Mutating a minibinder against an ABM domain-containing protein

Target sequence: MSNIVELASFYLKKEVSLPDFFQVSDKFNSEFLSVQKGYISRKLLVNGEKWLDLVIWETMEDAQNAVKEFYNSKPALEYASFMLENEGDLLHFSVQKSY

Starting binder: SKAERELAEFERKARGYLGLMGSLADKMKELREIIKNTGSSEERERAKFLFNMALRDKKAFAREHPDLIAEYRRRNQ

Co-folded model of the target and the binder:
Amino acid sequence: MSNIVELASFYLKKEVSLPDFFQVSDKFNSEFLSVQKGYISRKLLVNGEKWLDLVIWETMEDAQNAVKEFYNSKPALEYASFMLENEGDLLHFSVQKSY
Amino acid sequence: SKAERELAEFERKARGYLGLMGSLADKMKELREIIKNTGSSEERERAKFLFNMALRDKKAFAREHPDLIAEYRRRNQ
């Protein structure tokens, strides 16, 4: 079973304070992501205005369960409320080779 | 046997994707009822946002494994 790379891209709402965004991001990580089965690591990335959550999961089942639980999690939905709707994507890749 | 293990893994993967897409569809139904019935403009906009997120996710999962889902449905007709 290969690990899973989750790539969740998004843009922030206009006028969002980065300190406020990082605060909800920290809460999302500590209260939601870190307690999900199979969570390995996360990097929150940006290039210009495009943000990317890069999350590593042990299995596809774990990643899929986390997506389902996301919609029932207050800290996850609070984090998501900072994002522009219809401007993001969610992709999952199985690692085939590591160099 | 190896063939039996491979079939079981295929079915587990397919059911996982169908179950997740079903859960997202159920969430979308819940949100659609809120959009339809709420008197609050703010609640309606939040529900629309979450509806579009769930739809995006459901489409992404369908795109990622179209062959797996199609094959599972074909085998279970």
């Amino acid at each position: 079973m290969s690990n899973i790379v989750e790539l969740a891209s998004f843009y922030l709402k206009k006028e969002v304070s980065l300190p406020d965004f990082f605060q909800v991001s920290d809460k999302f990580n500590s209260e939601f992501l870190s307690v999900q089965k199979g969570y390995i690591s996360r990097k929150l990335l940006v290039n210009g205005e495009k943000w990317l959550d890069l999350v590593i999961w042990e299995t596809m089942e774990d990643a899929q369960n986390a997506v389902k639980e996301f919609y029932n999690s207050k800290p996850a939905l609070e984090y998501a409320s900072f994002m522009l709707e219809n401007e993001g994507d969610l992709l999952h890749f199985s690692v085939q080779k590591s160099y | 046997s190896k063939a039996e293990r491979e079939l079981a893994e295929f079915e587990r993967k397919a059911r996982g994707y169908l179950g997740l897409m079903g859960s997202l569809a159920d969430k979308m139904k819940e949100l659609r009822e809120i959009i339809k019935n709420t008197g609050s403009s703010e609640e309606r906009e939040r529900a629309k946002f979450l509806f579009n997120m769930a739809l995006r996710d459901k489409k992404a999962f369908a795109r990622e494994h179209p062959d797996l889902i199609a094959e599972y449905r074909r085998r279970n007709q």

All structures and outcomes here come from computed predictions, not from measured affinities.

Q: How does L24I/R56V look for predicted binding?

A: Poor; predicted binding deteriorates sharply. In the starting binder, L24 on the first helix rests against target Y71, and R56 on the second meets target G88. The variant cannot be placed reliably on the target, and either mutation could be responsible.

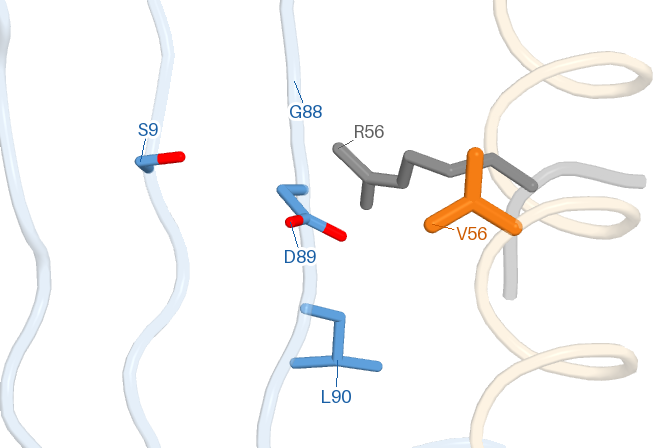
R56V near target G88, D89 and L90, with the old side chain gray, the new one orange and target residues blue. Throughout, dashed lines are the polar contacts of just the one model drawn; a bond that most other predictions lack is treated as absent in the text.

Q: Would K27Q/N52L be considered affinity-maturing in the model?

A: No, it greatly erodes predicted affinity. Binder K27 lies along target Y71 and hydrogen-bonds to target N72, while binder N52 only grazes a target loop. No dependable complex emerges. The shorter glutamine may miss lysine's partners, but its effect is not isolated.

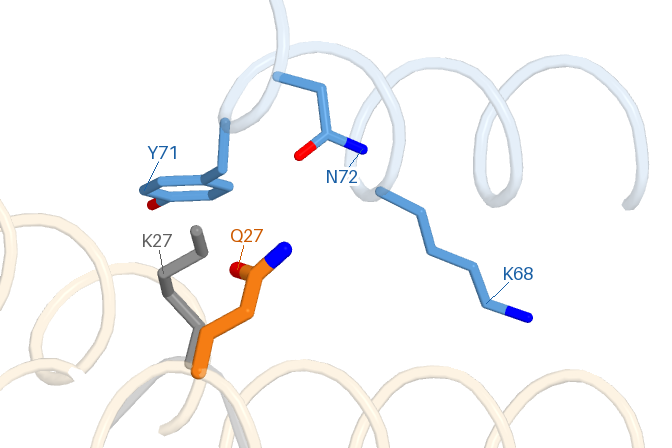
K27Q beside target K68, Y71 and N72.

Q: Is G19D predicted to be harmful to binding?

A: No, it is predicted to be strongly beneficial. Binder G19 has no lasting partner, whereas aspartate forms a salt bridge with target K68. The charge pairing probably explains the gain, and replacing a flexible glycine may also steady the first helix. This becomes the best design so far.

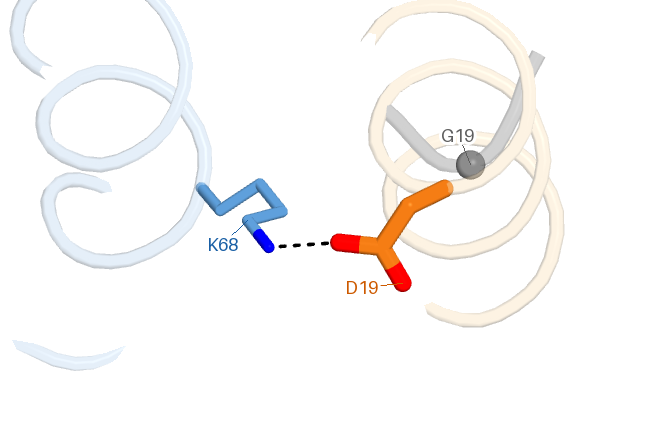
G19D with target K68.

Q: If the best design so far acquires F49A/R56Y, which way would modelled binding move?

A: Far downward, most likely. On the second helix, binder F49 covers target A80, M83 and E85, but alanine only brushes E85. At binder position 56, tyrosine trades arginine's contact with target D89 for a backbone hydrogen bond to target G88. Losing the F49 ring is a plausible cause, though the mutations are not separated.

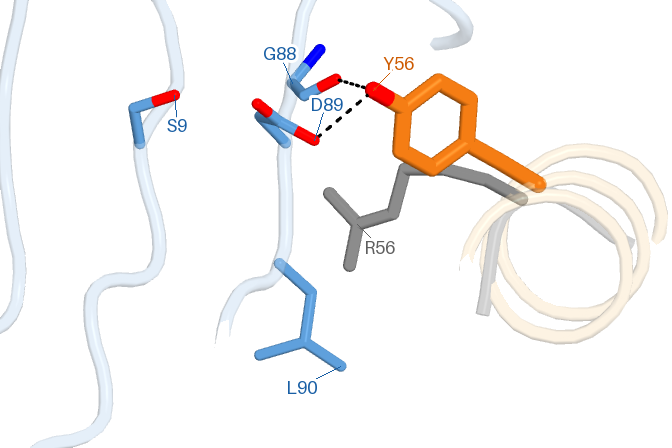
R56Y near target G88, D89 and L90.

Q: How does N52F/E64R look for predicted binding?

A: Poor, with a steep predicted decline. Binder N52 now hydrogen-bonds to target E85, and phenylalanine gives this up without finding another partner. At binder position 64, arginine keeps glutamate's bond to the backbone of target H92 but no longer nestles against that residue. Either loss, or the charge reversal, could matter.

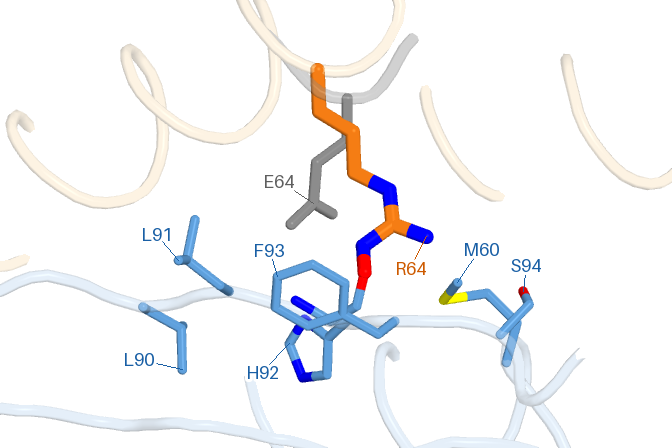
E64R beside target L90, L91 and H92.

Q: Would L20V/A60S count as affinity-maturing in the model?

A: Yes, predicted affinity rises, and both mutations are kept. At binder position 20, leucine touches Q64, V67 and K68 on a target helix, and the smaller valine retains Q64 and V67. Binder S60 preserves alanine's contact with target L90 and adds a hydrogen bond to its backbone. A closer fit or the new bond might help; this pair alone cannot say which.

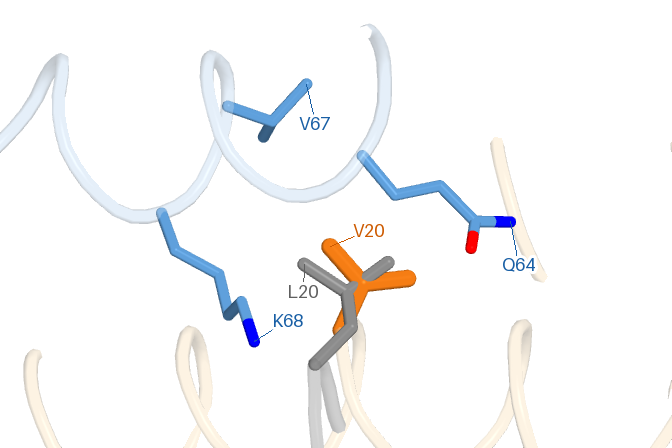
L20V against target Q64, V67 and K68.

Q: Is L24V predicted to harm binding?

A: Yes, likely very harmful. Binder L24 reaches the ring of target Y71, whereas valine falls short and only skims target V67. Since the variant containing isoleucine also fares badly, leucine's particular reach and shape seem to matter beyond being hydrophobic.

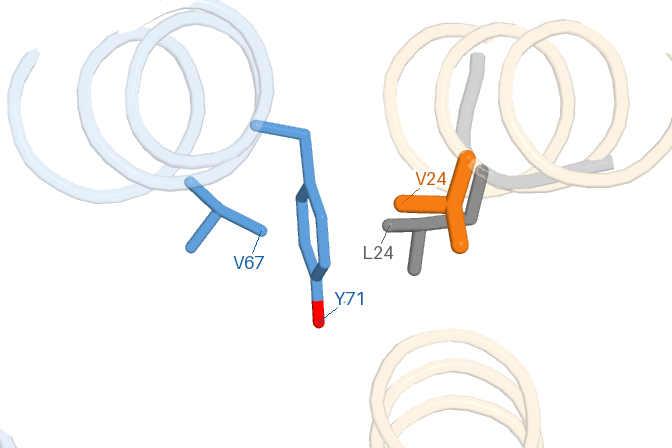
L24V with target V67 and Y71.

Q: If the best design so far acquires R63K/H65F, where would modelled binding go?

A: Upward, most likely, so both are carried forward. Binder R63 loses its salt bridge to target D89, and neither new side chain holds a regular contact. Nearby, binder F61 gains contact with target M60 and Q64, and binder E64 adds a hydrogen bond to target H92. The benefit may be indirect, through how the second helix settles.

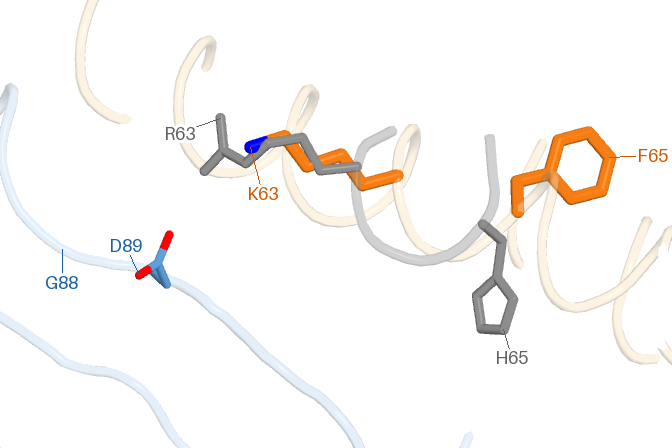
R63K and H65F, with target G88 and D89.

Q: How does D19E/L24H look for predicted binding?

A: Poor; predicted binding falls steeply, and the complex is too uncertain to interpret. Binder D19 pairs with target K68, and binder L24 sits against target V67 and Y71. Glutamate keeps the charge but lengthens the side chain, while histidine brings polarity to a hydrophobic patch. The result for L24V makes position 24 the likelier cause.

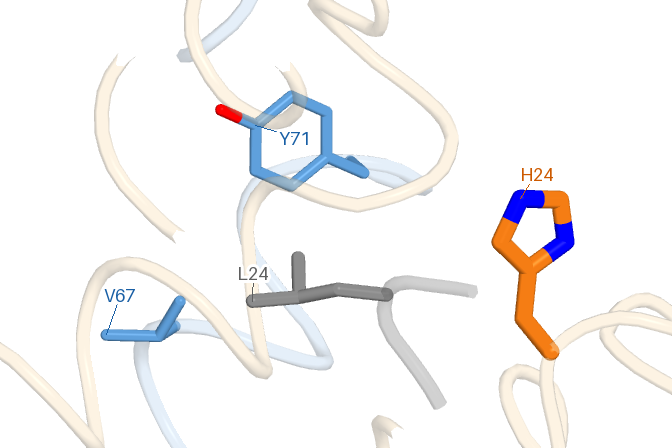
L24H near target V67 and Y71, with the variant overlaid on the earlier design's pose.

Q: Would E64N be considered affinity-maturing in the model?

A: No, it erodes predicted affinity. Binder E64 hydrogen-bonds to both the backbone and side chain of H92 on a target strand. Asparagine, shorter and neutral, merely brushes target L91, suggesting that reaching H92 matters. A new salt bridge from binder K63 to target D89 does not compensate.

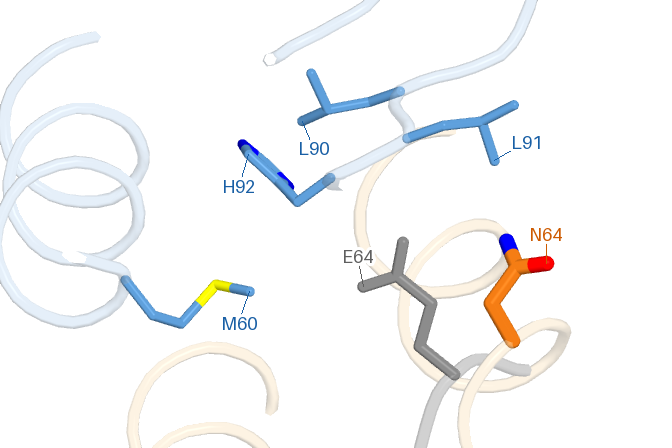
E64N near target L90, L91 and H92.

Q: Is V20S expected to be harmful to binding?

A: Yes, it is predicted to be severely harmful. Binder V20 now fits against target Q64, V67 and K68. Serine loses V67 and scarcely meets the others, and the salt bridge from binder D19 to target K68 disappears. A nonpolar side chain here probably helps hold that charge pair in place.

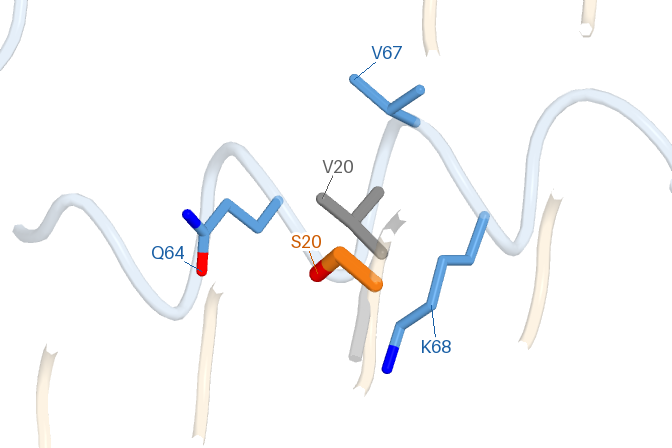
V20S facing target Q64, V67 and K68.

Q: Supposing the best design so far acquires F49R, which way would modelled binding move?

A: Downward, most likely. Binder F49 spreads over target A80, S81, M83 and E85. Arginine retains only E85 and brings its positive charge close to target K13. Lost hydrophobic contact would fit both this result and the variant containing F49A, with repulsion a possible extra cost here.

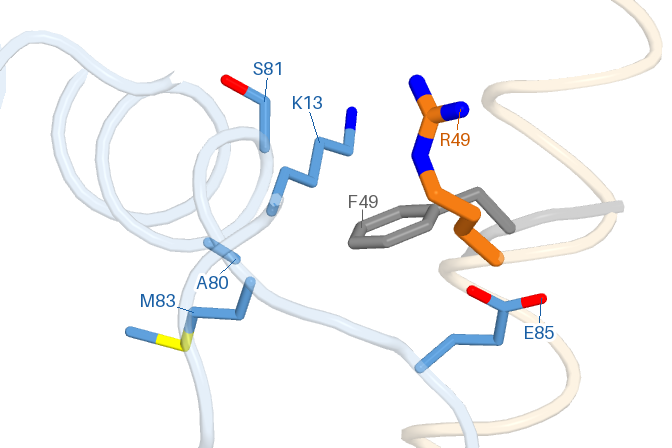
F49R among target K13, A80, S81, M83 and E85.

Q: How does K27S/A54Y look for predicted binding?

A: Poor; predicted binding drops heavily, with no trustworthy placement on the target. Binder K27 hydrogen-bonds to target N72 and the backbone of target Y71, while binder A54 tucks against Y71 and bonds to it through its own backbone. Serine may be too short, tyrosine too bulky, or both.

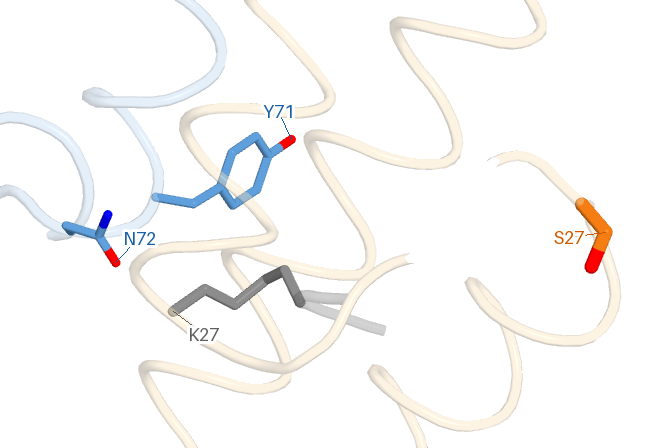
K27S near target Y71 and N72, with the variant overlaid on the earlier design's pose.

Q: Would V20F/E64Q count as affinity-maturing in the model?

A: No, predicted affinity erodes badly. Binder F20 still touches target Q64 and V67 but loses valine's contact with target K68, and binder D19 loses its salt bridge. Binder Q64 keeps the bond to the backbone of target H92 but not the one to its side chain. The large ring may displace the first helix, although either mutation could contribute.

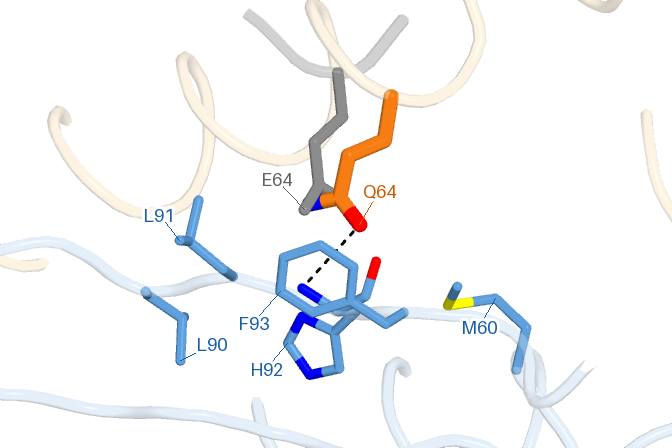
E64Q beside target L90, L91 and H92.

Q: Is M53Y predicted to harm binding?

A: Yes, likely very harmful. On the second helix, binder M53 lies against target Y71, A80 and E85, with its backbone hydrogen-bonded to Y71. Tyrosine reaches target F70 and M83 but loses that bond and E85. Binder D19 and V20 also part from target K68, and binder L24 from target V67. The rigid ring seems to shift the binder where flexible methionine fits.

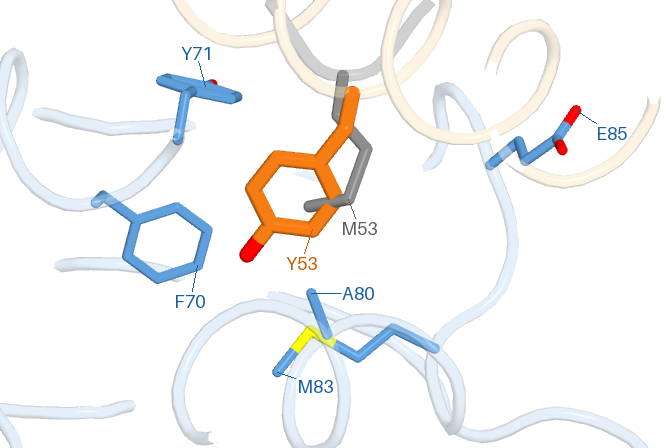
M53Y among target F70, Y71, A80, M83 and E85.

Q: If the best design so far acquires G39S/P66Q, which direction would modelled binding take?

A: Upward, most likely, and both mutations are retained. Binder position 39 lies in a loop and position 66 in the second helix, and neither engages the target before or after. Contacts do not explain the gain, though removing a proline might stabilize the helix.

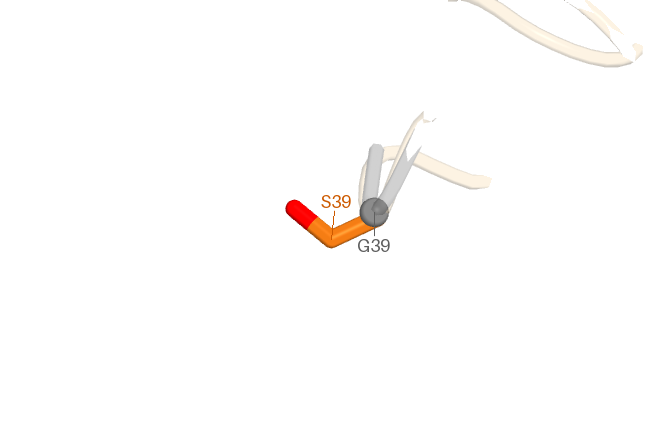
G39S, with no target residue close enough to be drawn.

Q: How does S60A look for predicted binding?

A: Unremarkable, with predicted binding about unchanged, so serine stays. Both side chains rest on target L90, and the earlier hydrogen bond from binder S60 is already absent. The hydroxyl appears dispensable, which suggests that L20V supplied the gain in L20V/A60S.

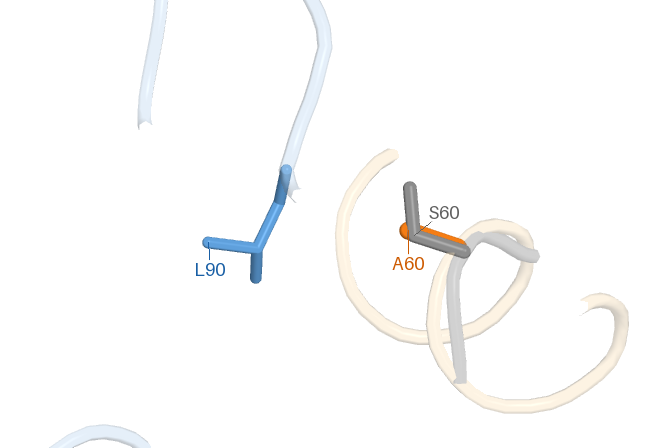
S60A with target L90.

The best design overall carries G19D/L20V/G39S/A60S/R63K/H65F/P66Q. It is predicted to bind far better than the start, with a confidently modelled interface.

Final binder: SKAERELAEFERKARGYLDVMGSLADKMKELREIIKNTSSSEERERAKFLFNMALRDKKSFAKEFQDLIAEYRRRNQ

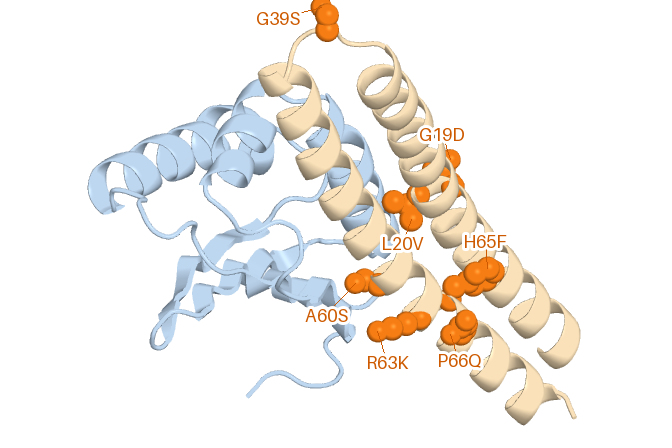
The final complex, with the target pale blue, the binder pale orange and side chains that differ from the start shown as orange spheres.

The predictions favor a binder that fits closely around target V67, K68 and Y71. On the binder's first helix, that means aspartate at 19 to pair with the lysine, a compact hydrophobic residue at 20 and leucine at 24. Binder K27, M53, A54 and D57 surround target Y71, though of these only M53 is tested alone.

On the second helix, the predictions favor phenylalanine at 49 over target A80 and M83, flexible methionine at 53, and glutamate at 64 to reach target H92. Serine and alanine serve about equally at 60, beside binder F61, which contacts target V67, L90 and H92.

They disfavor shortening binder residues 24 or 64, a small polar residue at 20, a bulky ring at 53 and a positive charge at 49 near target K13. Several of the worst variants lose the salt bridge to target K68, so a new contact is best judged alongside whatever it displaces.